The target is the acetoacetate metabolism regulatory protein AtoC from Euryarchaeota.

Target sequence: MVKVLIAEDYLELLDFYKISLGYELLLAKDGDEALEMYIKHKPDIVLMDLKLPKKDGIEVTKEILKIDPDARIVAITAYGYLGPKALEVGAKDVIRKPFKISELNDLISKYAKKQN

Starting minibinder sequence: SEEERERARVTKASRAIVLFLIRLMRDLGEEPPPKSVIDAAFGMVAEISLFSDDKVREIIREVLKKVLQ

Modelled complex:
């Protein structure tokens, strides 16, 4: 089963993900937690909100890619100016809020590590 | 019944999304009109529901009314 780390500080949206997604979910509510969970669990893909408390999502993306250059990170943001910055530091793609669940599932299928 | 379980699931998802959208809009400095919240929530919830579009919108309207009390 695909292991998905979601970094998101809107707890209501995390609740929606729990209801609507069928993957093994790791849920982080700030940037420090997201980095810690990546190191500990090595997820197949990261859905990274770029506006996180404590450590912003662009910095966490850079840190994860230093540790694991093969990391698969898709940025999520309501702020259009952050998309290009995320791609510049190595995110695979960007999705804007609000989004359709089908768009999210397509990106997970496209970018998640893995096989077997 | 199965319909009652599906309604509970869709109601729970709708509540999560309605609350998220209200909070997002306020963080962006907006006061969203109820129709805009309903339309956006429908776009996120409809794909996960077995109900018709009209039924999903009805559930979302009920949820929004309760949230705004």
């Amino acid at each position: 089963m695909v292991k998905v780390l979601i970094a998101e500080d809107y707890l209501e949206l995390l609740d929606f993900y729990k209801i609507s997604l069928g993957y093994e979910l790791l849920l982080a509510k700030d940037g420090d937690e997201a980095l810690e969970m990546y190191i500990k669990h090595k997820p197949d893909i990261v859905l990274m909100d770029l506006k996180l408390p404590k450590k912003d999502g662009i910095e966490v993306t850079k840190e994860i890619l230093k540790i694991d250059p093969d990391a698969r990170i898709v940025a999520i943001t309501a702020y259009g100016y952050l998309g290009p910055k995320a791609l510049e530091v190595g995110a695979k793609d960007v999705i804007r809020k609000p989004f359709k669940i089908s768009e999210l599932n397509d990106l997970i299928s496209k970018y998640a590590k893995k096989q077997n | 019944s199965e319909e009652e379980r599906e309604r509970a699931r869709v109601t729970k998802a709708s509540r999560a999304i309605v609350l998220f959208l209200i909070r997002l809009m306020r963080d962006l400095g907006e006061e969203p009109p109820p129709k805009s919240v309903i339309d956006a929530a429908f776009g996120m919830v409809a794909e996960i529901s077995l109900f018709s579009d009209d039924k999903v919108r009805e559930i979302i309207r009920e949820v929004l009314k309760k949230v705004l009390q």

All structures and binding changes here come from computer modelling of each variant's interface, not from measurement.

What does K12R, in the binder's first helix, do to the starting design?

Prediction: The design scores about level with the start, which remains the parent sequence, the best so far and the basis for the next swap. Lysine and arginine both rest against target I19, so either long, positive side chain seems to serve.

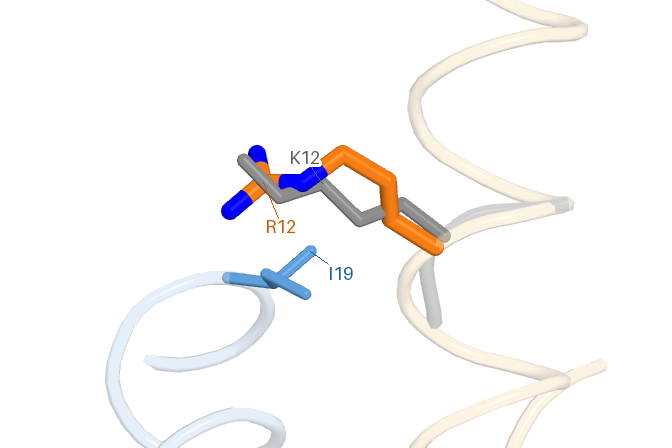
K12R beside target I19, with the old side chain in gray, the new one in orange and target residues in blue. The close-ups each come from a single predicted structure, whose polar contacts are dashed; the text counts only contacts that most of the models share.

How does G43M, in the binder's second helix, compare with the parent sequence?

Prediction: The modelled interaction gets stronger, and G43M is carried forward. Glycine only grazes target K100, whereas methionine lies along target P98, F99 and K100. Binder A40 and M44 also gain contact with P98, while binder D27 loses its packing against target Y10 but keeps its hydrogen bond. The flexible, nonpolar side chain probably covers surface that glycine leaves bare.

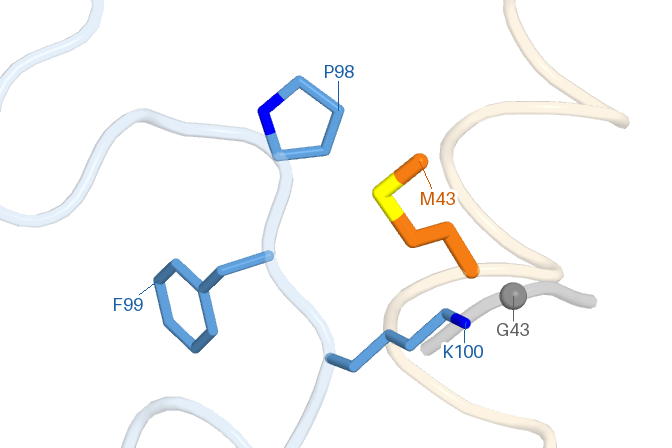
G43M with target P98, F99 and K100.

What follows from A16L in the binder's first helix?

Prediction: This design scores far below the parent sequence and is dropped. Alanine sits against target F16, but the leucine variant cannot be placed reliably on the target, so there are no new contacts to explain the loss.

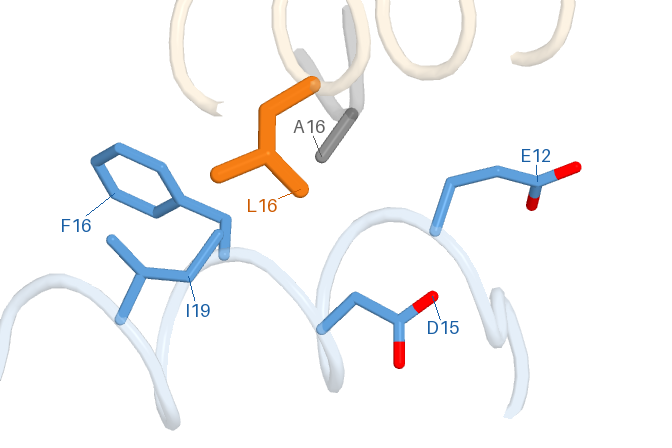
A16L laid onto the parent's pose, with target E12, D15, F16 and I19.

How does the binder fare with A13I, a turn earlier in that helix?

Prediction: The calculation strongly disfavors it, and alanine stays. Both side chains touch target F16 and I19. With isoleucine, however, binder K12 loses target I19, and binder A16 trades target F16 for E12. The branched side chain may nudge the helix out of position.

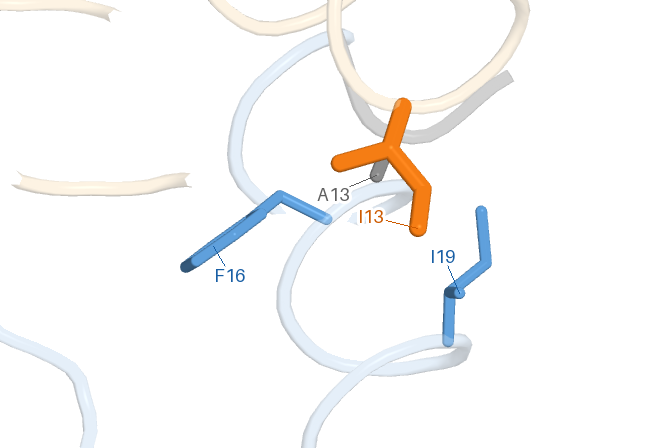
A13I with target F16 and I19.

What happens when L19K puts a positive charge on the binder's first helix?

Prediction: Little changes, and the parent sequence stands. Lysine lies against target E12 just as leucine does. Their opposite charges yield no salt bridge in the model, which may be why nothing is gained.

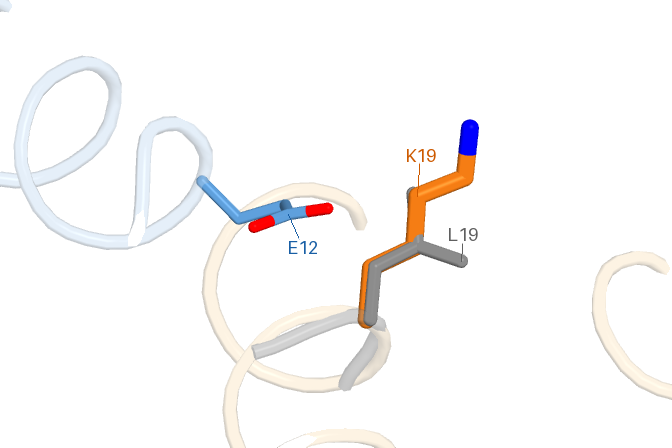
L19K next to target E12.

Where does D27L, further along the binder's first helix, leave the design?

Prediction: It comes out far behind and is set aside. Aspartate makes a hydrogen bond to target Y10, and with leucine the model finds no dependable bound arrangement. A leucine side chain cannot form that bond, a plausible cause of the drop.

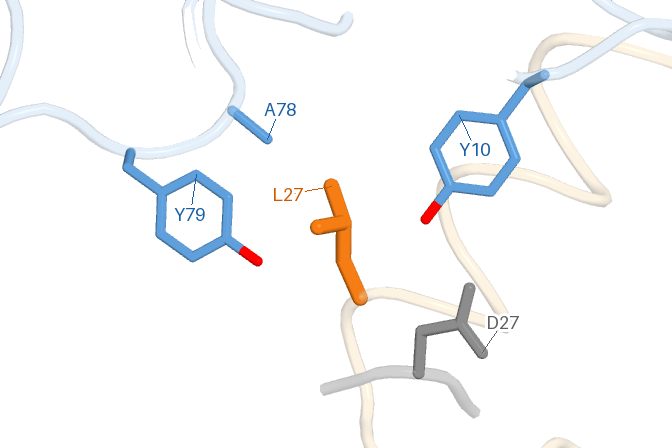
D27L overlaid on the parent's pose, with target Y10, A78 and Y79.

What is the effect of F20M in the binder's first helix?

Prediction: By the model, this design is much less likely to bind, so F20 stays. Phenylalanine touches target Y10, L13 and K97, while methionine keeps only Y10 and L13. Binder L24 also shifts from target Y10 to Y79, and binder A16 picks up target E12. The broad, rigid ring probably fills this site in a way a slender chain cannot.

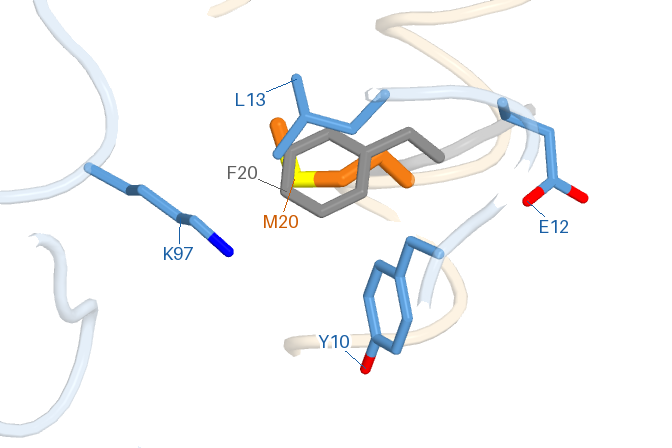
F20M among target Y10, E12, L13 and K97.

How does R23K, exchanging positive residues in the binder's first helix, turn out?

Prediction: It scores above the parent sequence and replaces it. Lysine keeps arginine's contact with target Y10 and its salt bridge to target E12, and also packs against E12. A closer fit might contribute, but so small a difference is not a firm explanation.

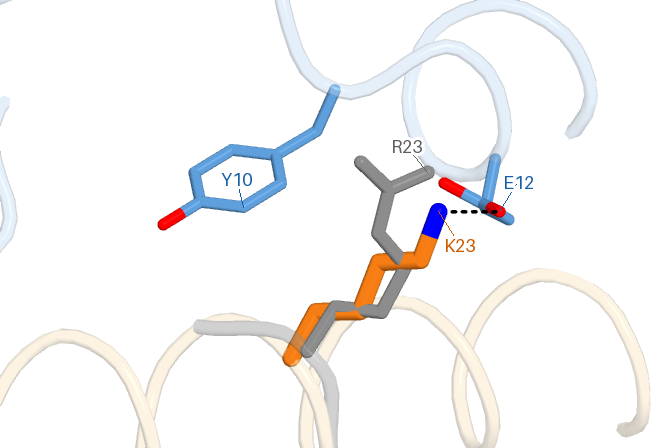
R23K with target Y10 and E12.

What comes of making A16L, L19K, K35E and L50K together in the binder?

Prediction: The calculation favors the combination, and all four swaps join G43M and R23K in the parent sequence. In the first helix, L16 reaches target E12, D15 and F16, where alanine meets only F16, and K19 keeps leucine's contact with E12. Binder positions 35, in the second helix, and 50, in a loop, have no lasting contact with the target before or after. Binder A13, M44 and I48 lose touch with target I19, F16 and S20, respectively.

No single swap can take the credit. Tried separately before R23K, A16L scores far lower and L19K makes no real difference, so a swap's effect appears to depend on the surrounding sequence.

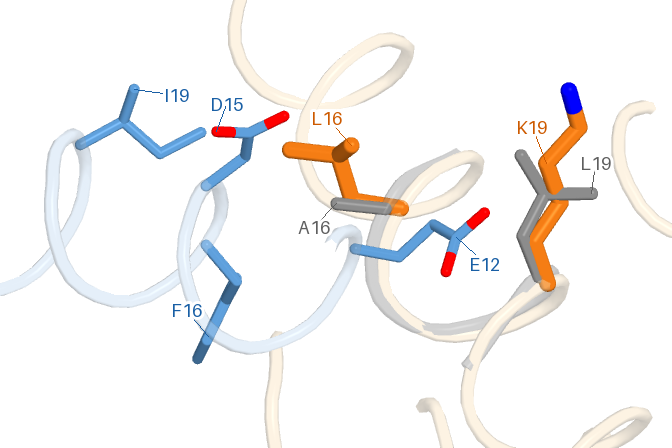
A16L and L19K with target E12, D15, F16 and I19.

What does K19N do in the binder's first helix?

Prediction: The result is roughly a tie, and K19 is retained. The shorter, neutral asparagine still touches target E12, again suggesting that charge matters little at this position.

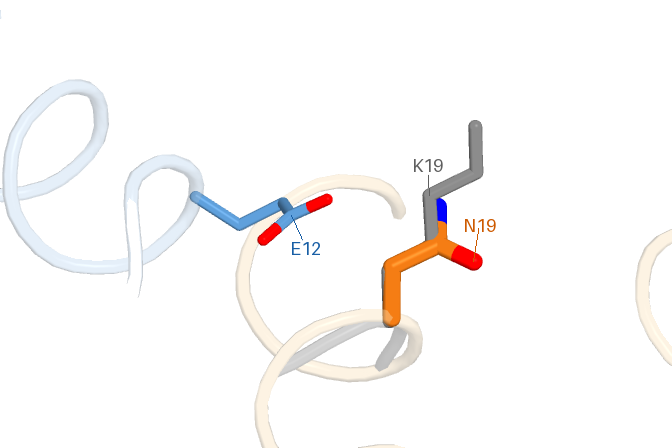
K19N beside target E12.

How does the design respond to A13E in the binder's first helix?

Prediction: The modelled interaction gets much weaker, and the swap is discarded. Alanine lies against target F16, while the glutamate variant has no trustworthy placement. Together with A13I, this suggests little room here, and a charge beside the aromatic ring may add to the cost.

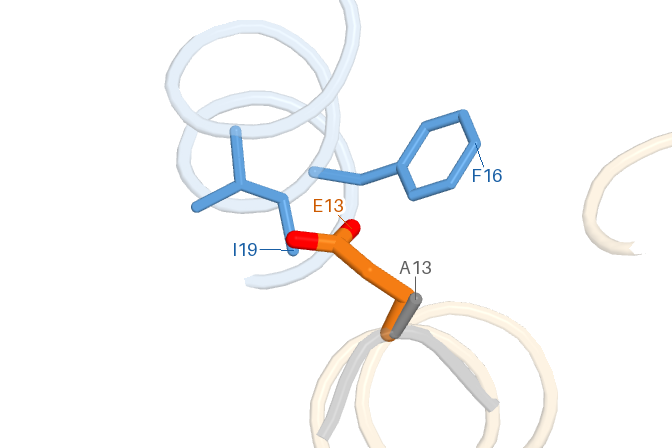
A13E laid onto the parent's pose, with target F16 and I19.

What happens when I17V shortens a side chain in the binder's first helix?

Prediction: The design is about as likely to bind, by the model, and I17 stays. Valine preserves the contact with target F16, and binder M44 regains its own contact with that residue. Either branched, nonpolar side chain seems adequate.

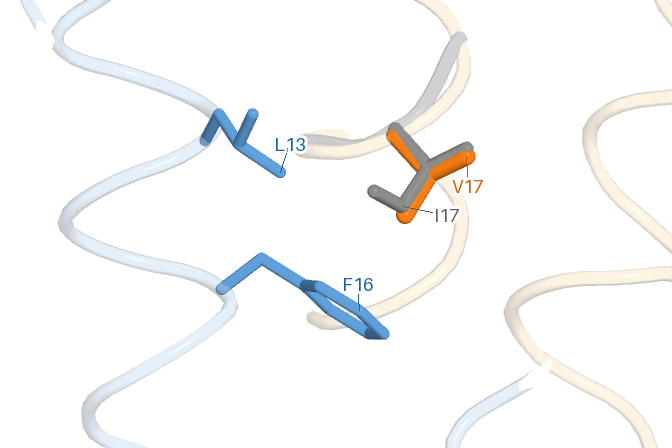
I17V with target L13 and F16.

How does K23Y, bringing a ring to the binder's first helix, compare?

Prediction: It comes out about even, leaving the parent sequence unchanged. Tyrosine touches target Y10 and E12, as lysine does, but lacks the salt bridge. Either the ring compensates or the charge pair contributes little.

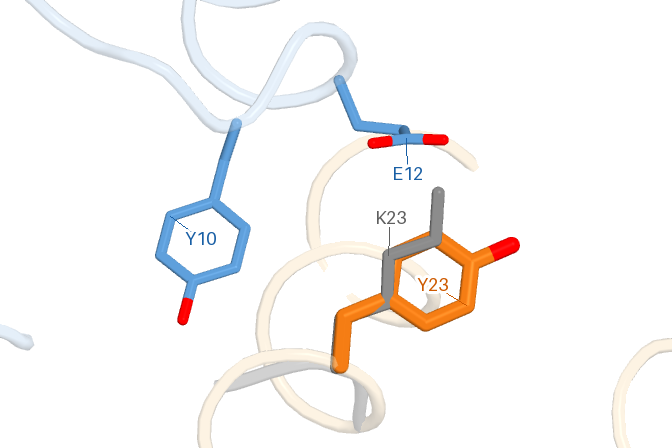
K23Y with target Y10 and E12.

What about K23R, which restores the binder's original residue there?

Prediction: The calculation shows no clear preference, so K23 remains. Arginine now makes the same contacts as lysine, meeting target Y10 and E12 and forming the salt bridge. Lysine's earlier advantage does not recur in this sequence and should not be read as a general rule.

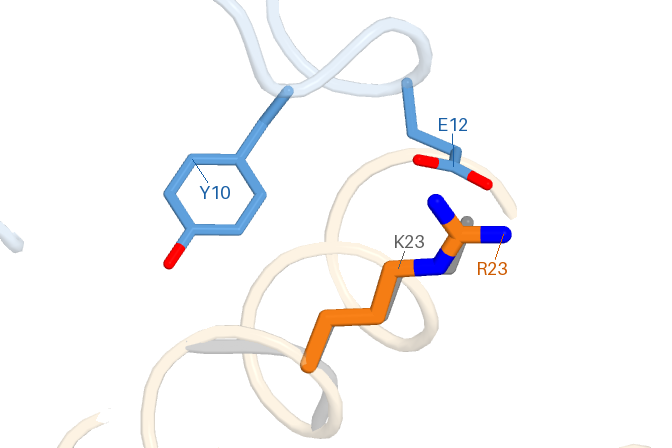
K23R with target Y10 and E12.

What results from L28I, late in the binder's first helix?

Prediction: The modelled interaction holds steady, and L28 is kept. Both isomers lean against target Y79, so this nonpolar contact appears to tolerate a change in branching.

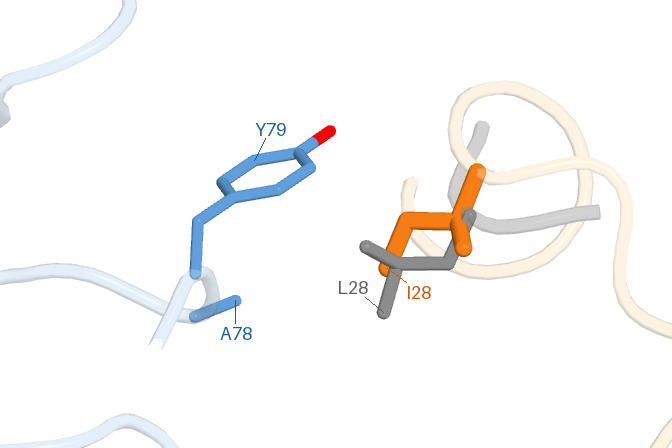
L28I near target A78 and Y79.

How does L16G, in the binder's first helix, affect the design?

Prediction: It falls far behind the parent sequence, which keeps L16. Leucine spans target E12, D15 and F16, whereas glycine merely brushes E12. Binder M44 and I48 recover their contacts with target F16 and S20 without making up the loss. Lost packing and glycine's tendency to loosen helices may both contribute.

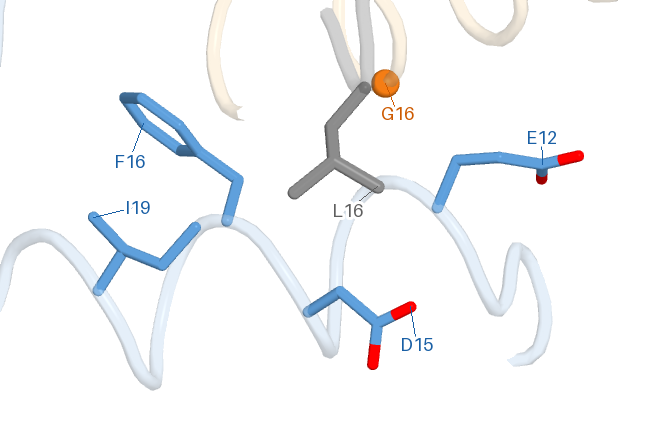
L16G with target E12, D15, F16 and I19.

What does M44I do in the binder's second helix?

Prediction: It is heavily disfavored by the calculation and is not adopted. Methionine rests on target P98 and F99, but the isoleucine variant's position on the target is uncertain. A shorter side chain that branches near the backbone may be unable to follow the same surface.

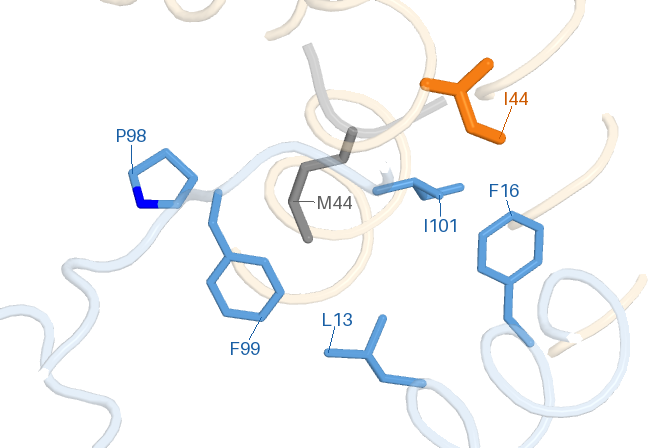
M44I overlaid on the parent's pose, with target L13, F16, P98, F99 and I101.

The best design overall carries A16L, L19K, R23K, K35E, G43M and L50K. It scores far above the start, and its interface is predicted with confidence.

Final sequence: SEEERERARVTKASRLIVKFLIKLMRDLGEEPPPESVIDAAFMMVAEISKFSDDKVREIIREVLKKVLQ

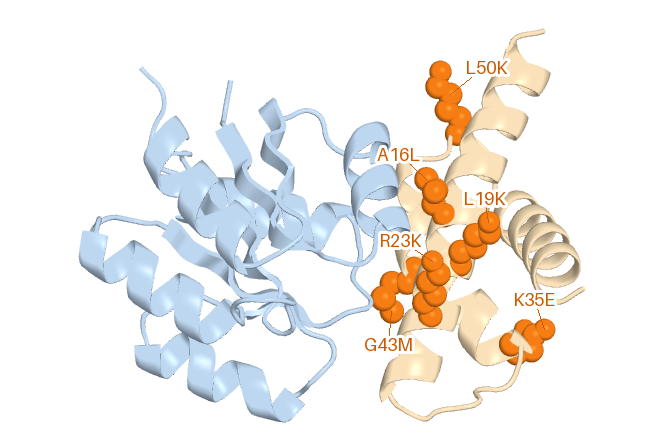
The whole final complex, with the target in pale blue, the binder in pale orange and side chains that differ from the start as orange spheres.

Against AtoC, the predictions favor two helices with mostly nonpolar packing and a few polar anchors. On the binder's first helix, they favor a small A13 against target F16, an aromatic F20 among target Y10, L13 and K97, and D27 hydrogen bonded to Y10. Binder L16 covers target E12, D15 and F16, but is favored only in the company of other swaps. Nonpolar binder I17, L24 and L28 add contacts around target F16, Y10, A78 and Y79.

On the second helix, the predictions favor flexible methionines at binder positions 43 and 44, over target P98 and F99. Binder E47 makes hydrogen bonds to the backbone of target I101 and S102 and to the S102 side chain, though no swap tests its importance.

Binder positions 12, 17, 19, 23 and 28 tolerate the alternatives tried, and neither 19 nor 23 appears to need a positive charge. The model's preferences argue against a bulky or charged residue at 13, glycine at 16, losing the ring at 20, a nonpolar replacement at 27 and branching near the backbone at 44.